Q: How does a small protein cover a surface where greasy and aromatic side chains lie among charged and polar ones? That is the problem at this site on a bacterial DNA methyltransferase.

The target sequence is: MDQEKTIGFSELVRSAVKRIPRGRVATYGQIAKLAGNPRAARGVVWILHSSSGKHGLPWHRVINSRGVIALKPGTGLEEQVMRLVDEGVRVEPGGRVDLKKYQWAD

The starting binder, of 69 residues, is: RENLFEEFEEFFDQLSDETQAIFMEAFMTAPDPEEFKRFLKQNAGKLGISEEQFRLLIKLWALFEELAE

Modelled complex:
């Protein structure tokens, strides 16, 4: 019973991330809320790292609540920026994305 | 940094589905590092963690908190 609820959260996170439209972004907290646990943004980071592989989920579309790509140089920042720019998302200096313009209206 | 994630994946993938779920709930809901440390200590046998893995998980929790800000 309890394990099914926790497994359900992971599946809900993955489902929500797959629904982010190309050219839009979502925040970790937004995904956590959609997955039924608005306080679990840390879990979303983990699920994306452990489940995405860099080829199964559009992980690049998830950023922090300040509109910033929080990855450090050399740890995936450049790839995330490249994927977002390829989708028409403007990424400003410091890895900043205008959430008012690009955030997914789930 | 990449080594931290790789070590964590190796640890996590070895857990049963049930234990993964228990770990994820604590990882998601711990409000501060002390609550997460308490979880790890209380479940060390089920998780099968060494002293080094304990320290790894604490560092990882803090990193993910920073990333998810």
């Amino acid at each position: 019973m309890d394990q099914e609820k926790t497994i359900g959260f992971s599946e809900l996170v993955r489902s929500a991330v797959k629904r982010i439209p190309r050219g839009r972004v979502a925040t970790y907290g937004q995904i956590a809320k959609l997955a039924g646990n608005p306080r679990a943004a840390r879990g979303v980071v983990w699920i994306l790292h452990s489940s995405s592989g860099k080829h199964g989920l559009p992980w690049h579309r998830v950023i922090n609540s300040r509109g910033v790509i929080a990855l450090k140089p050399g740890t995936g920042l450049e790839e995330q920026v490249m994927r977002l720019v390829d989708e028409g998302v403007r990424v400003e200096p410091g890895g900043r994305v205008d959430l008012k313009k690009y955030q997914w209206a789930d | 940094r990449e080594n931290l994630f790789e070590e964590f994946e190796e640890f996590f993938d070895q857990l049963s589905d049930e234990t993964q779920a228990i770990f994820m709930e604590a990882f998601m809901t711990a409000p501060d590092p002390e609550e997460f440390k308490r979880f790890l200590k209380q479940n060390a046998g089920k998780l099968g963690i060494s002293e080094e893995q304990f320290r790894l998980l604490i560092k990882l929790w803090a990193l993910f908190e920073e990333l998810a800000e």

A: It has to bury the nonpolar groups while leaving the polar ones with partners or water. At the start, the binder's first, second and fourth helices gather around the target's W46 and R42. The structures and every effect on binding described here are computed, and none is measured. Each step is compared with the incumbent, the best design so far.

Q: What does L67I do, in the binder's fourth helix?

A: It is predicted to stabilize the complex. The leucine lies against the target's V45, A70 and L71; isoleucine keeps V45 and L71 and trades A70 for Y28. Branching closer to the backbone probably suits the shape of this hydrophobic patch. L67I joins the incumbent.

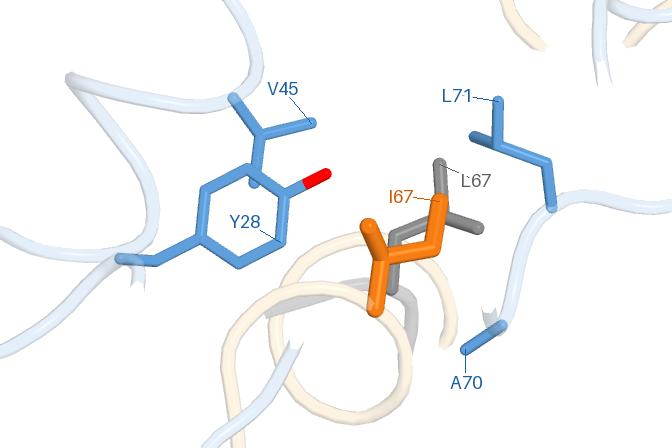
L67I is shown with the old side chain in gray, the new one in orange, and the target's Y28, V45, A70 and L71 in blue. The close-ups each come from a single predicted structure, whose polar contacts are dashed; only those that persist from model to model count as bonds in the text.

Q: And A68Y, next door?

A: The modelled interaction gets weaker. The alanine sits against the target's Y28 and A41, and a tyrosine ring may be too large for that space. The variant's placement is uncertain, so crowding is only a guess. A68 stays.

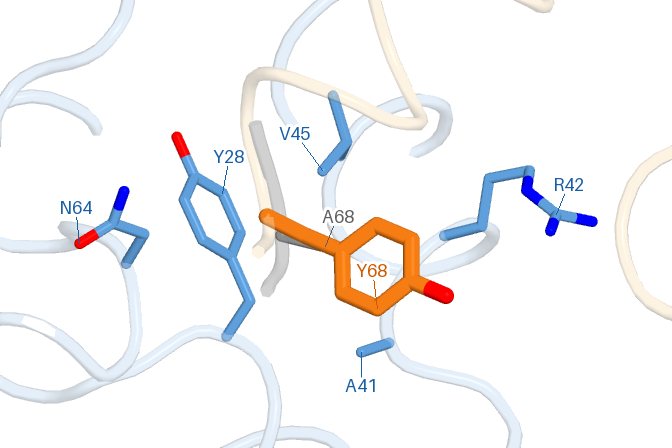
A68Y is shown with the target's Y28, A41, R42, V45 and N64.

Q: What about E65N, in the same helix?

A: It is predicted to be harmless, though no gain. The glutamate forms a salt bridge with the target's R42, whereas asparagine hydrogen bonds to that arginine and rests against it. A neutral polar partner apparently serves about as well as a charged one. The incumbent keeps E65.

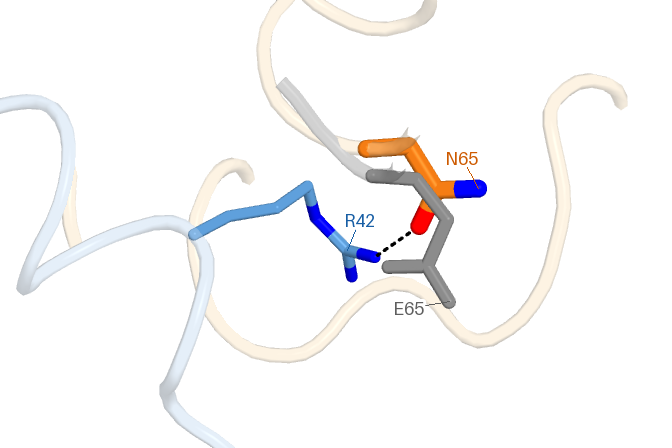
E65N is shown with the target's R42.

Q: How does I67N fare?

A: It is predicted to destabilize the complex severely, and I67 remains. No reliable arrangement emerges for the variant. Isoleucine covers the target's Y28, V45 and L71, and an amide there would plausibly give up water without finding good hydrogen bonds in return.

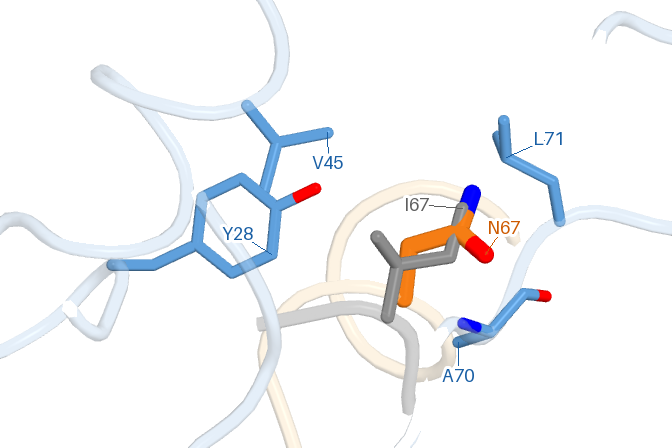
I67N is shown with the target's Y28, V45, A70 and L71.

Q: What happens with F5L, in the first helix?

A: The modelled interaction hardly changes. Phenylalanine touches the target's H49 and T75, while the smaller leucine reaches only H49. In this incumbent, the extra reach seems to count for little. F5 is retained.

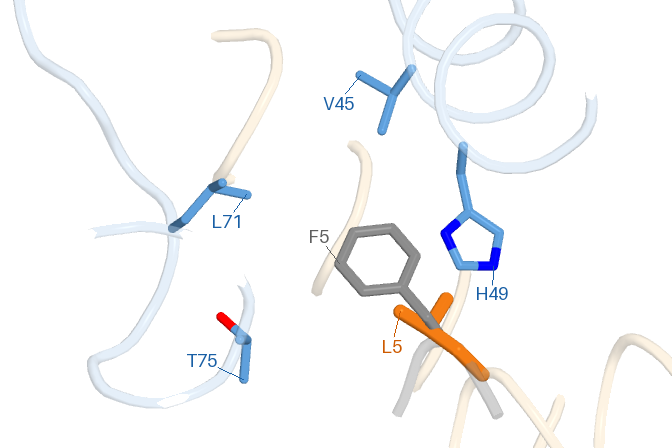
F5L is shown with the target's V45, H49, L71 and T75.

Q: And M24V, in the second helix?

A: This replacement is predicted to be harmful and is dropped. Both side chains touch the target's W46, so the contacts alone do not explain it. Short, branched valine may cover the indole ring less well than flexible methionine, and it is also less suited to a helix.

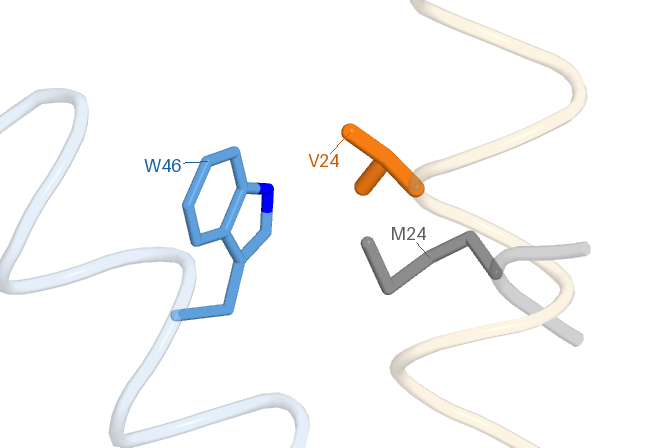
M24V is shown with the target's W46.

Q: What does A68L do?

A: The modelled interaction gets weaker, so alanine stays. Leucine keeps the target's Y28 and A41 and adds R42 and V45, but touching more residues need not mean fitting better. Taken with the tyrosine result, this suggests that the position favors a small side chain.

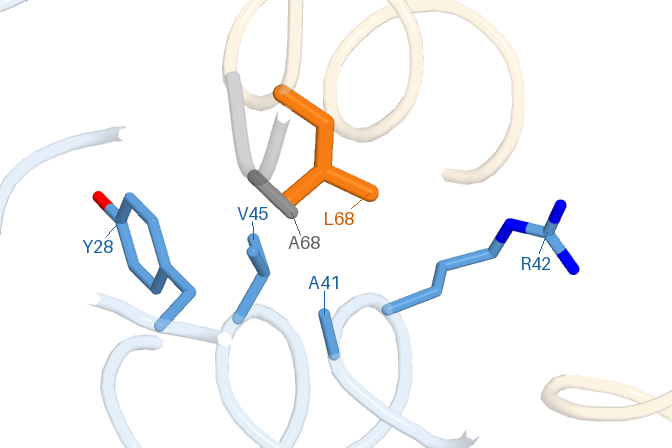
A68L is shown with the target's Y28, A41, R42 and V45.

Q: What about N3T, in the binder's opening loop?

A: It is predicted to be harmless. Neither residue makes lasting contact with the target, so one small polar group replaces another with little at stake. The incumbent is unchanged.

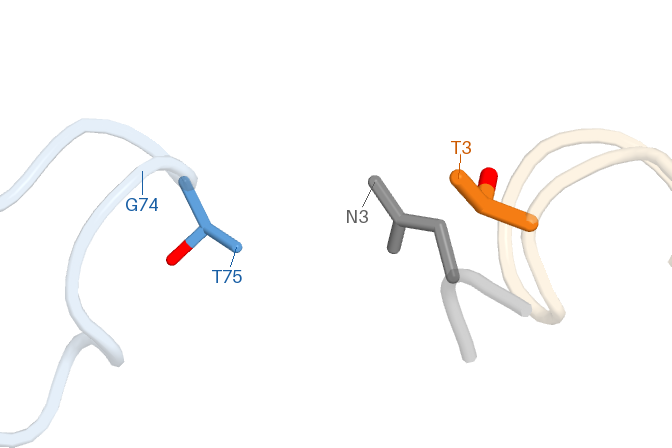
N3T is shown with the target's G74 and T75.

Q: How does F5I/E9R/W61Y fare, spanning the first and fourth helices?

A: The modelled interaction stays about level. I5 keeps the target's H49 but loses T75. R9 lies against the target's W46, which the glutamate only grazed. Y61 rests on the target's R42 as the tryptophan did and adds a hydrogen bond, while the binder's E65 loses its salt bridge to that arginine. Gains and losses may cancel, and none of these replacements is carried forward.

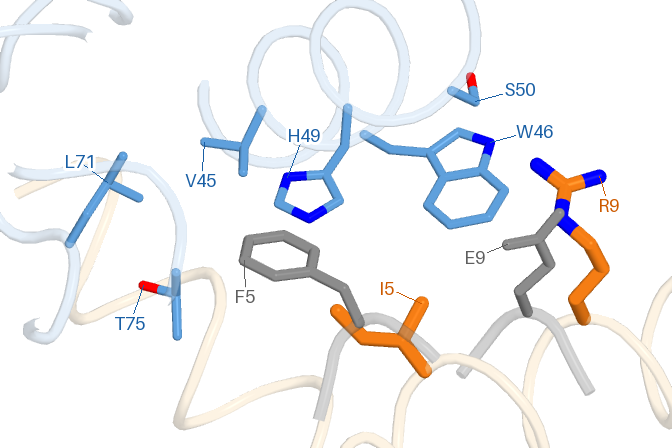
F5I and E9R are shown with the target's V45, W46, H49, S50, L71 and T75.

Q: And P31S, in the loop after the second helix?

A: It is predicted to be harmless, without helping. Proline only brushes the target's R39, and serine has no persistent contact, so the position appears peripheral. P31 stays.

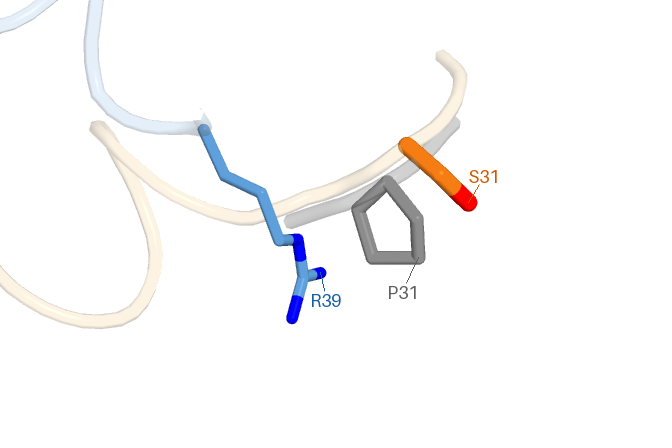
P31S is shown with the target's R39.

Q: What does F12L do, in the first helix?

A: The modelled interaction gets much stronger. Phenylalanine touches the target's W46; leucine keeps that contact and adds S50. Elsewhere, the binder's F8 gains the target's H49 and S50, and its N3 reaches T75, although its F64 leaves R42 and its A68 leaves Y28. Removing the bulky ring probably lets the first helix settle more snugly. F12L enters the incumbent.

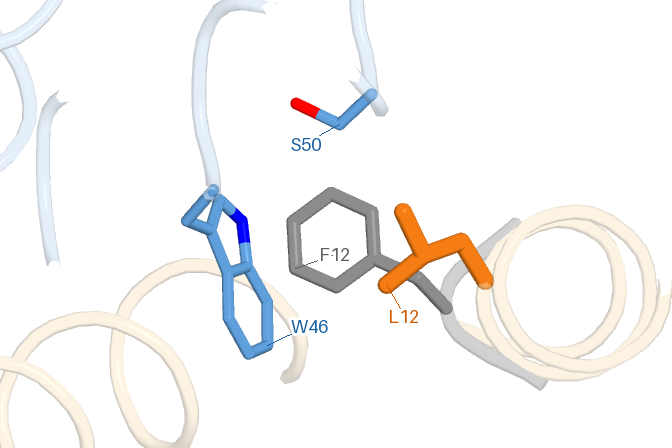
F12L is shown with the target's W46 and S50, with the old binder overlaid on the new pose.

Q: What about M24L/E25R/W61Y, in the second and fourth helices?

A: The set is predicted to destabilize the complex greatly and is discarded. In the incumbent, M24 now reaches the target's T6, F9, W46 and I47, and E25 touches its M1. Neither L24 nor R25 holds a contact, and the binder's F5 loses the target's L71 and T75. Y61 again hydrogen bonds to the target's R42. The second helix seems to lose its footing, but no single replacement can be blamed.

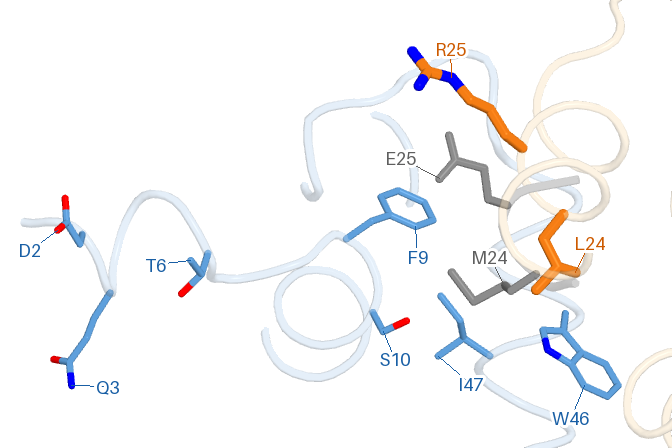
M24L and E25R are shown with the target's D2, Q3, T6, F9, S10, W46 and I47.

Q: And N3S/L4I/M24L?

A: The modelled interaction is essentially unchanged, as is the incumbent. S3 gives up the target's T75, and position 4 stays off the interface. This time L24 holds the target's T6, W46 and I47, losing only F9, while the binder's A21 and E25 gain T6. Leucine can evidently be accommodated at 24 in some surroundings.

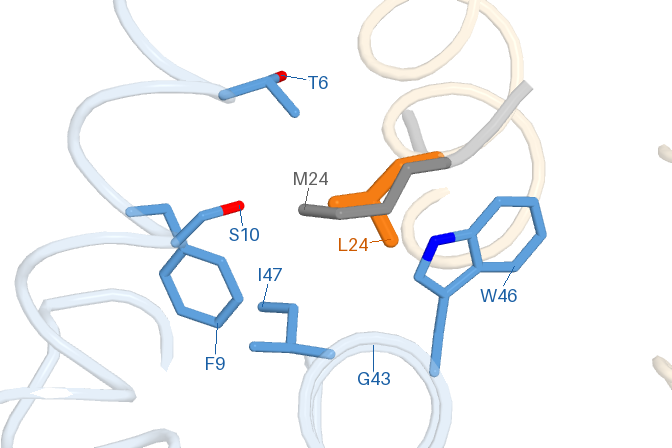
M24L is shown with the target's T6, F9, S10, G43, W46 and I47.

Q: How does E2Q/E25R/M28E fare, in the opening loop and second helix?

A: It is predicted to be very harmful and is not kept. Q2 loses a faint touch on the target's T75, and R25 still meets its M1. M28 lies on the target's F9, A40 and G43; glutamate keeps only A40 and hydrogen bonds to N37. The binder's E66 gains a salt bridge to the target's K72. Putting a charge on a nonpolar patch is a plausible cause, though M28E is not tested alone.

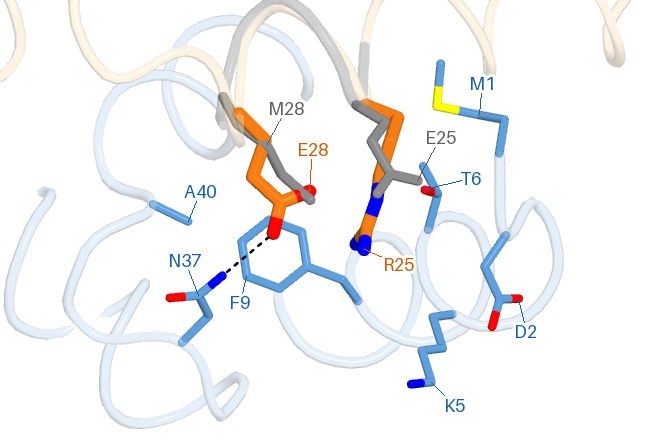
M28E and E25R are shown with the target's M1, D2, K5, T6, F9, N37 and A40.

Q: What does A21I/M28I/E66K do, in the second and fourth helices?

A: It is predicted to be helpful, and all three replacements join the incumbent. A21 scarcely reaches the target's Q3 and T6, whereas I21 sits against both and adds I7. I28 gives up the target's A40 but keeps F9 and G43, and its backbone hydrogen bonds to R42. Position 66 stays marginal, grazing the target's A70 but no longer K72. Fuller hydrophobic coverage by the second helix is a reasonable explanation, but the credit belongs to the set.

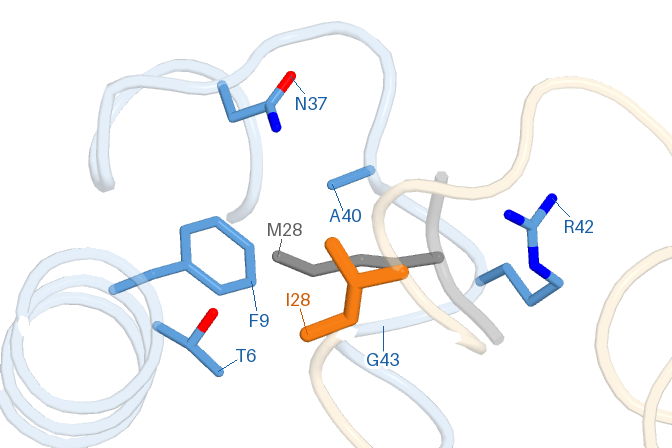
M28I is shown with the target's T6, F9, N37, A40, R42 and G43.

Q: And M24W?

A: The modelled interaction gets much weaker, and methionine stays. M24 lies against the target's T6, W46 and I47, but tryptophan retains only W46. The binder's F5 also loses the target's L71 and T75, and its F8 loses H49. The rigid ring may fit so poorly that it disturbs the first helix too.

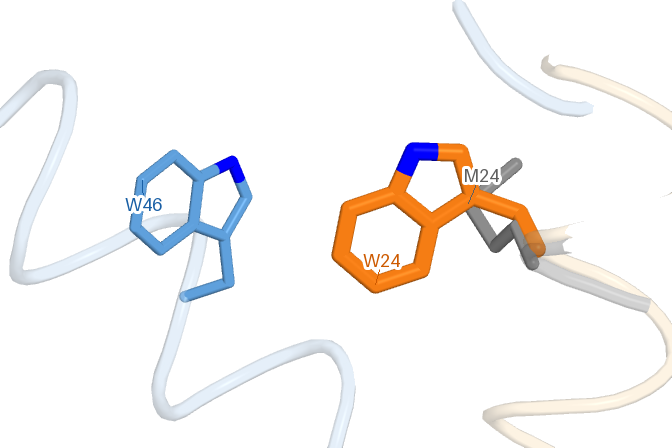
M24W is shown with the target's W46, with the old binder overlaid on the new pose.

Q: What happens with F5I on its own?

A: It is predicted to destabilize the complex sharply, so F5 stays. Phenylalanine now spans the target's H49, L71 and T75, and isoleucine keeps only H49. The binder shifts, its F8 leaving the target's H49 and S50 and its L12 leaving S50. Smaller residues at 5, including isoleucine within a set, were tolerated before F12L. The ring may matter more once the first helix is reseated.

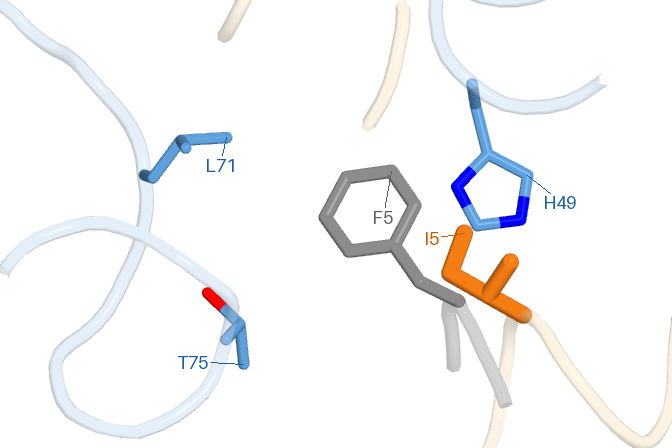
F5I is shown with the target's H49, L71 and T75.

Q: And M24L on its own?

A: It is predicted to be strongly harmful and is not adopted. Leucine loses the target's T6 and I47 and only skims W46, and the binder's F5 and F8 lose contacts as they do with M24W. Leucine was tolerated alongside N3S/L4I, before I21 and I28 arrived. Methionine's flexibility may let it fit surroundings where leucine cannot, though the contacts do not settle why.

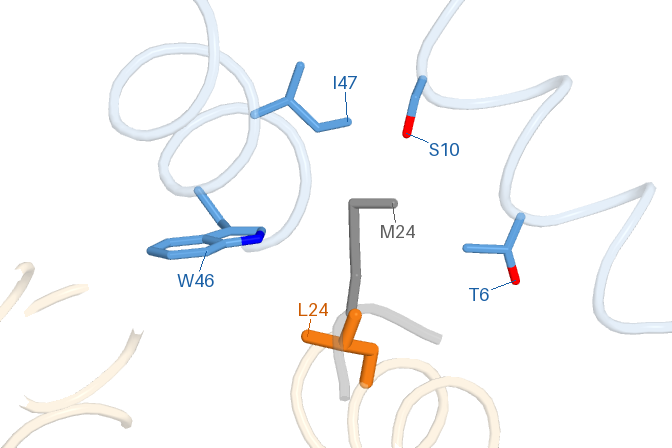
M24L is shown with the target's T6, S10, W46 and I47.

Q: Which design is best overall?

A: The one carrying F12L/A21I/M28I/E66K/L67I. Its modelled interaction is much stronger than that of the starting binder, and its interface is predicted with confidence.

Its sequence is: RENLFEEFEEFLDQLSDETQIIFMEAFITAPDPEEFKRFLKQNAGKLGISEEQFRLLIKLWALFEKIAE

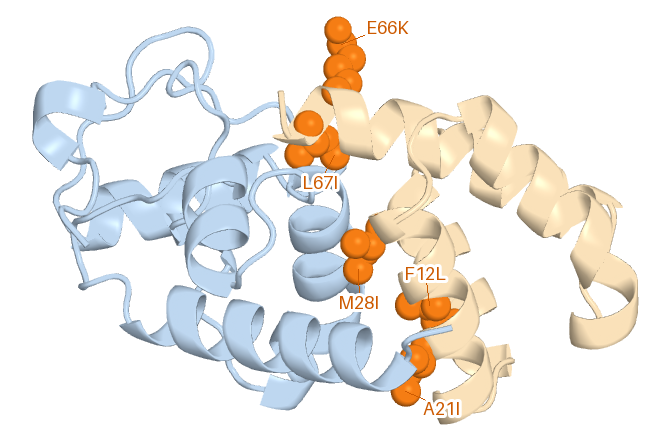
The whole final complex is shown with the target in pale blue, the binder in pale orange, and side chains that differ from the start as orange spheres.

Q: What does this target want from a binder?

A: The predictions favor a well-fitted hydrophobic cover around the target's W46, supplied by the binder's F8, L12, F23, M24, F27 and F64. Within it, they prefer leucine to phenylalanine at 12 and flexible methionine at 24. Once the first helix is seated, they favor phenylalanine at 5, reaching the target's H49, L71 and T75.

On the fourth helix, they favor isoleucine at 67 against the target's Y28, V45 and L71, with a small alanine at 68. Isoleucines at 21 and 28 suit the target's first helix, though they are supported only as part of a set. The target's R42 is held by the binder's backbone at 27, 28 and 30, the ring at 61 and a polar partner at 65, which need not be charged.

The predictions argue against bulk at 68, an amide at 67, valine or tryptophan at 24 and, less certainly, a charge at 28. They also warn against assuming that a tolerated replacement stays harmless: both isoleucine at 5 and leucine at 24 are heavily penalized in the final design.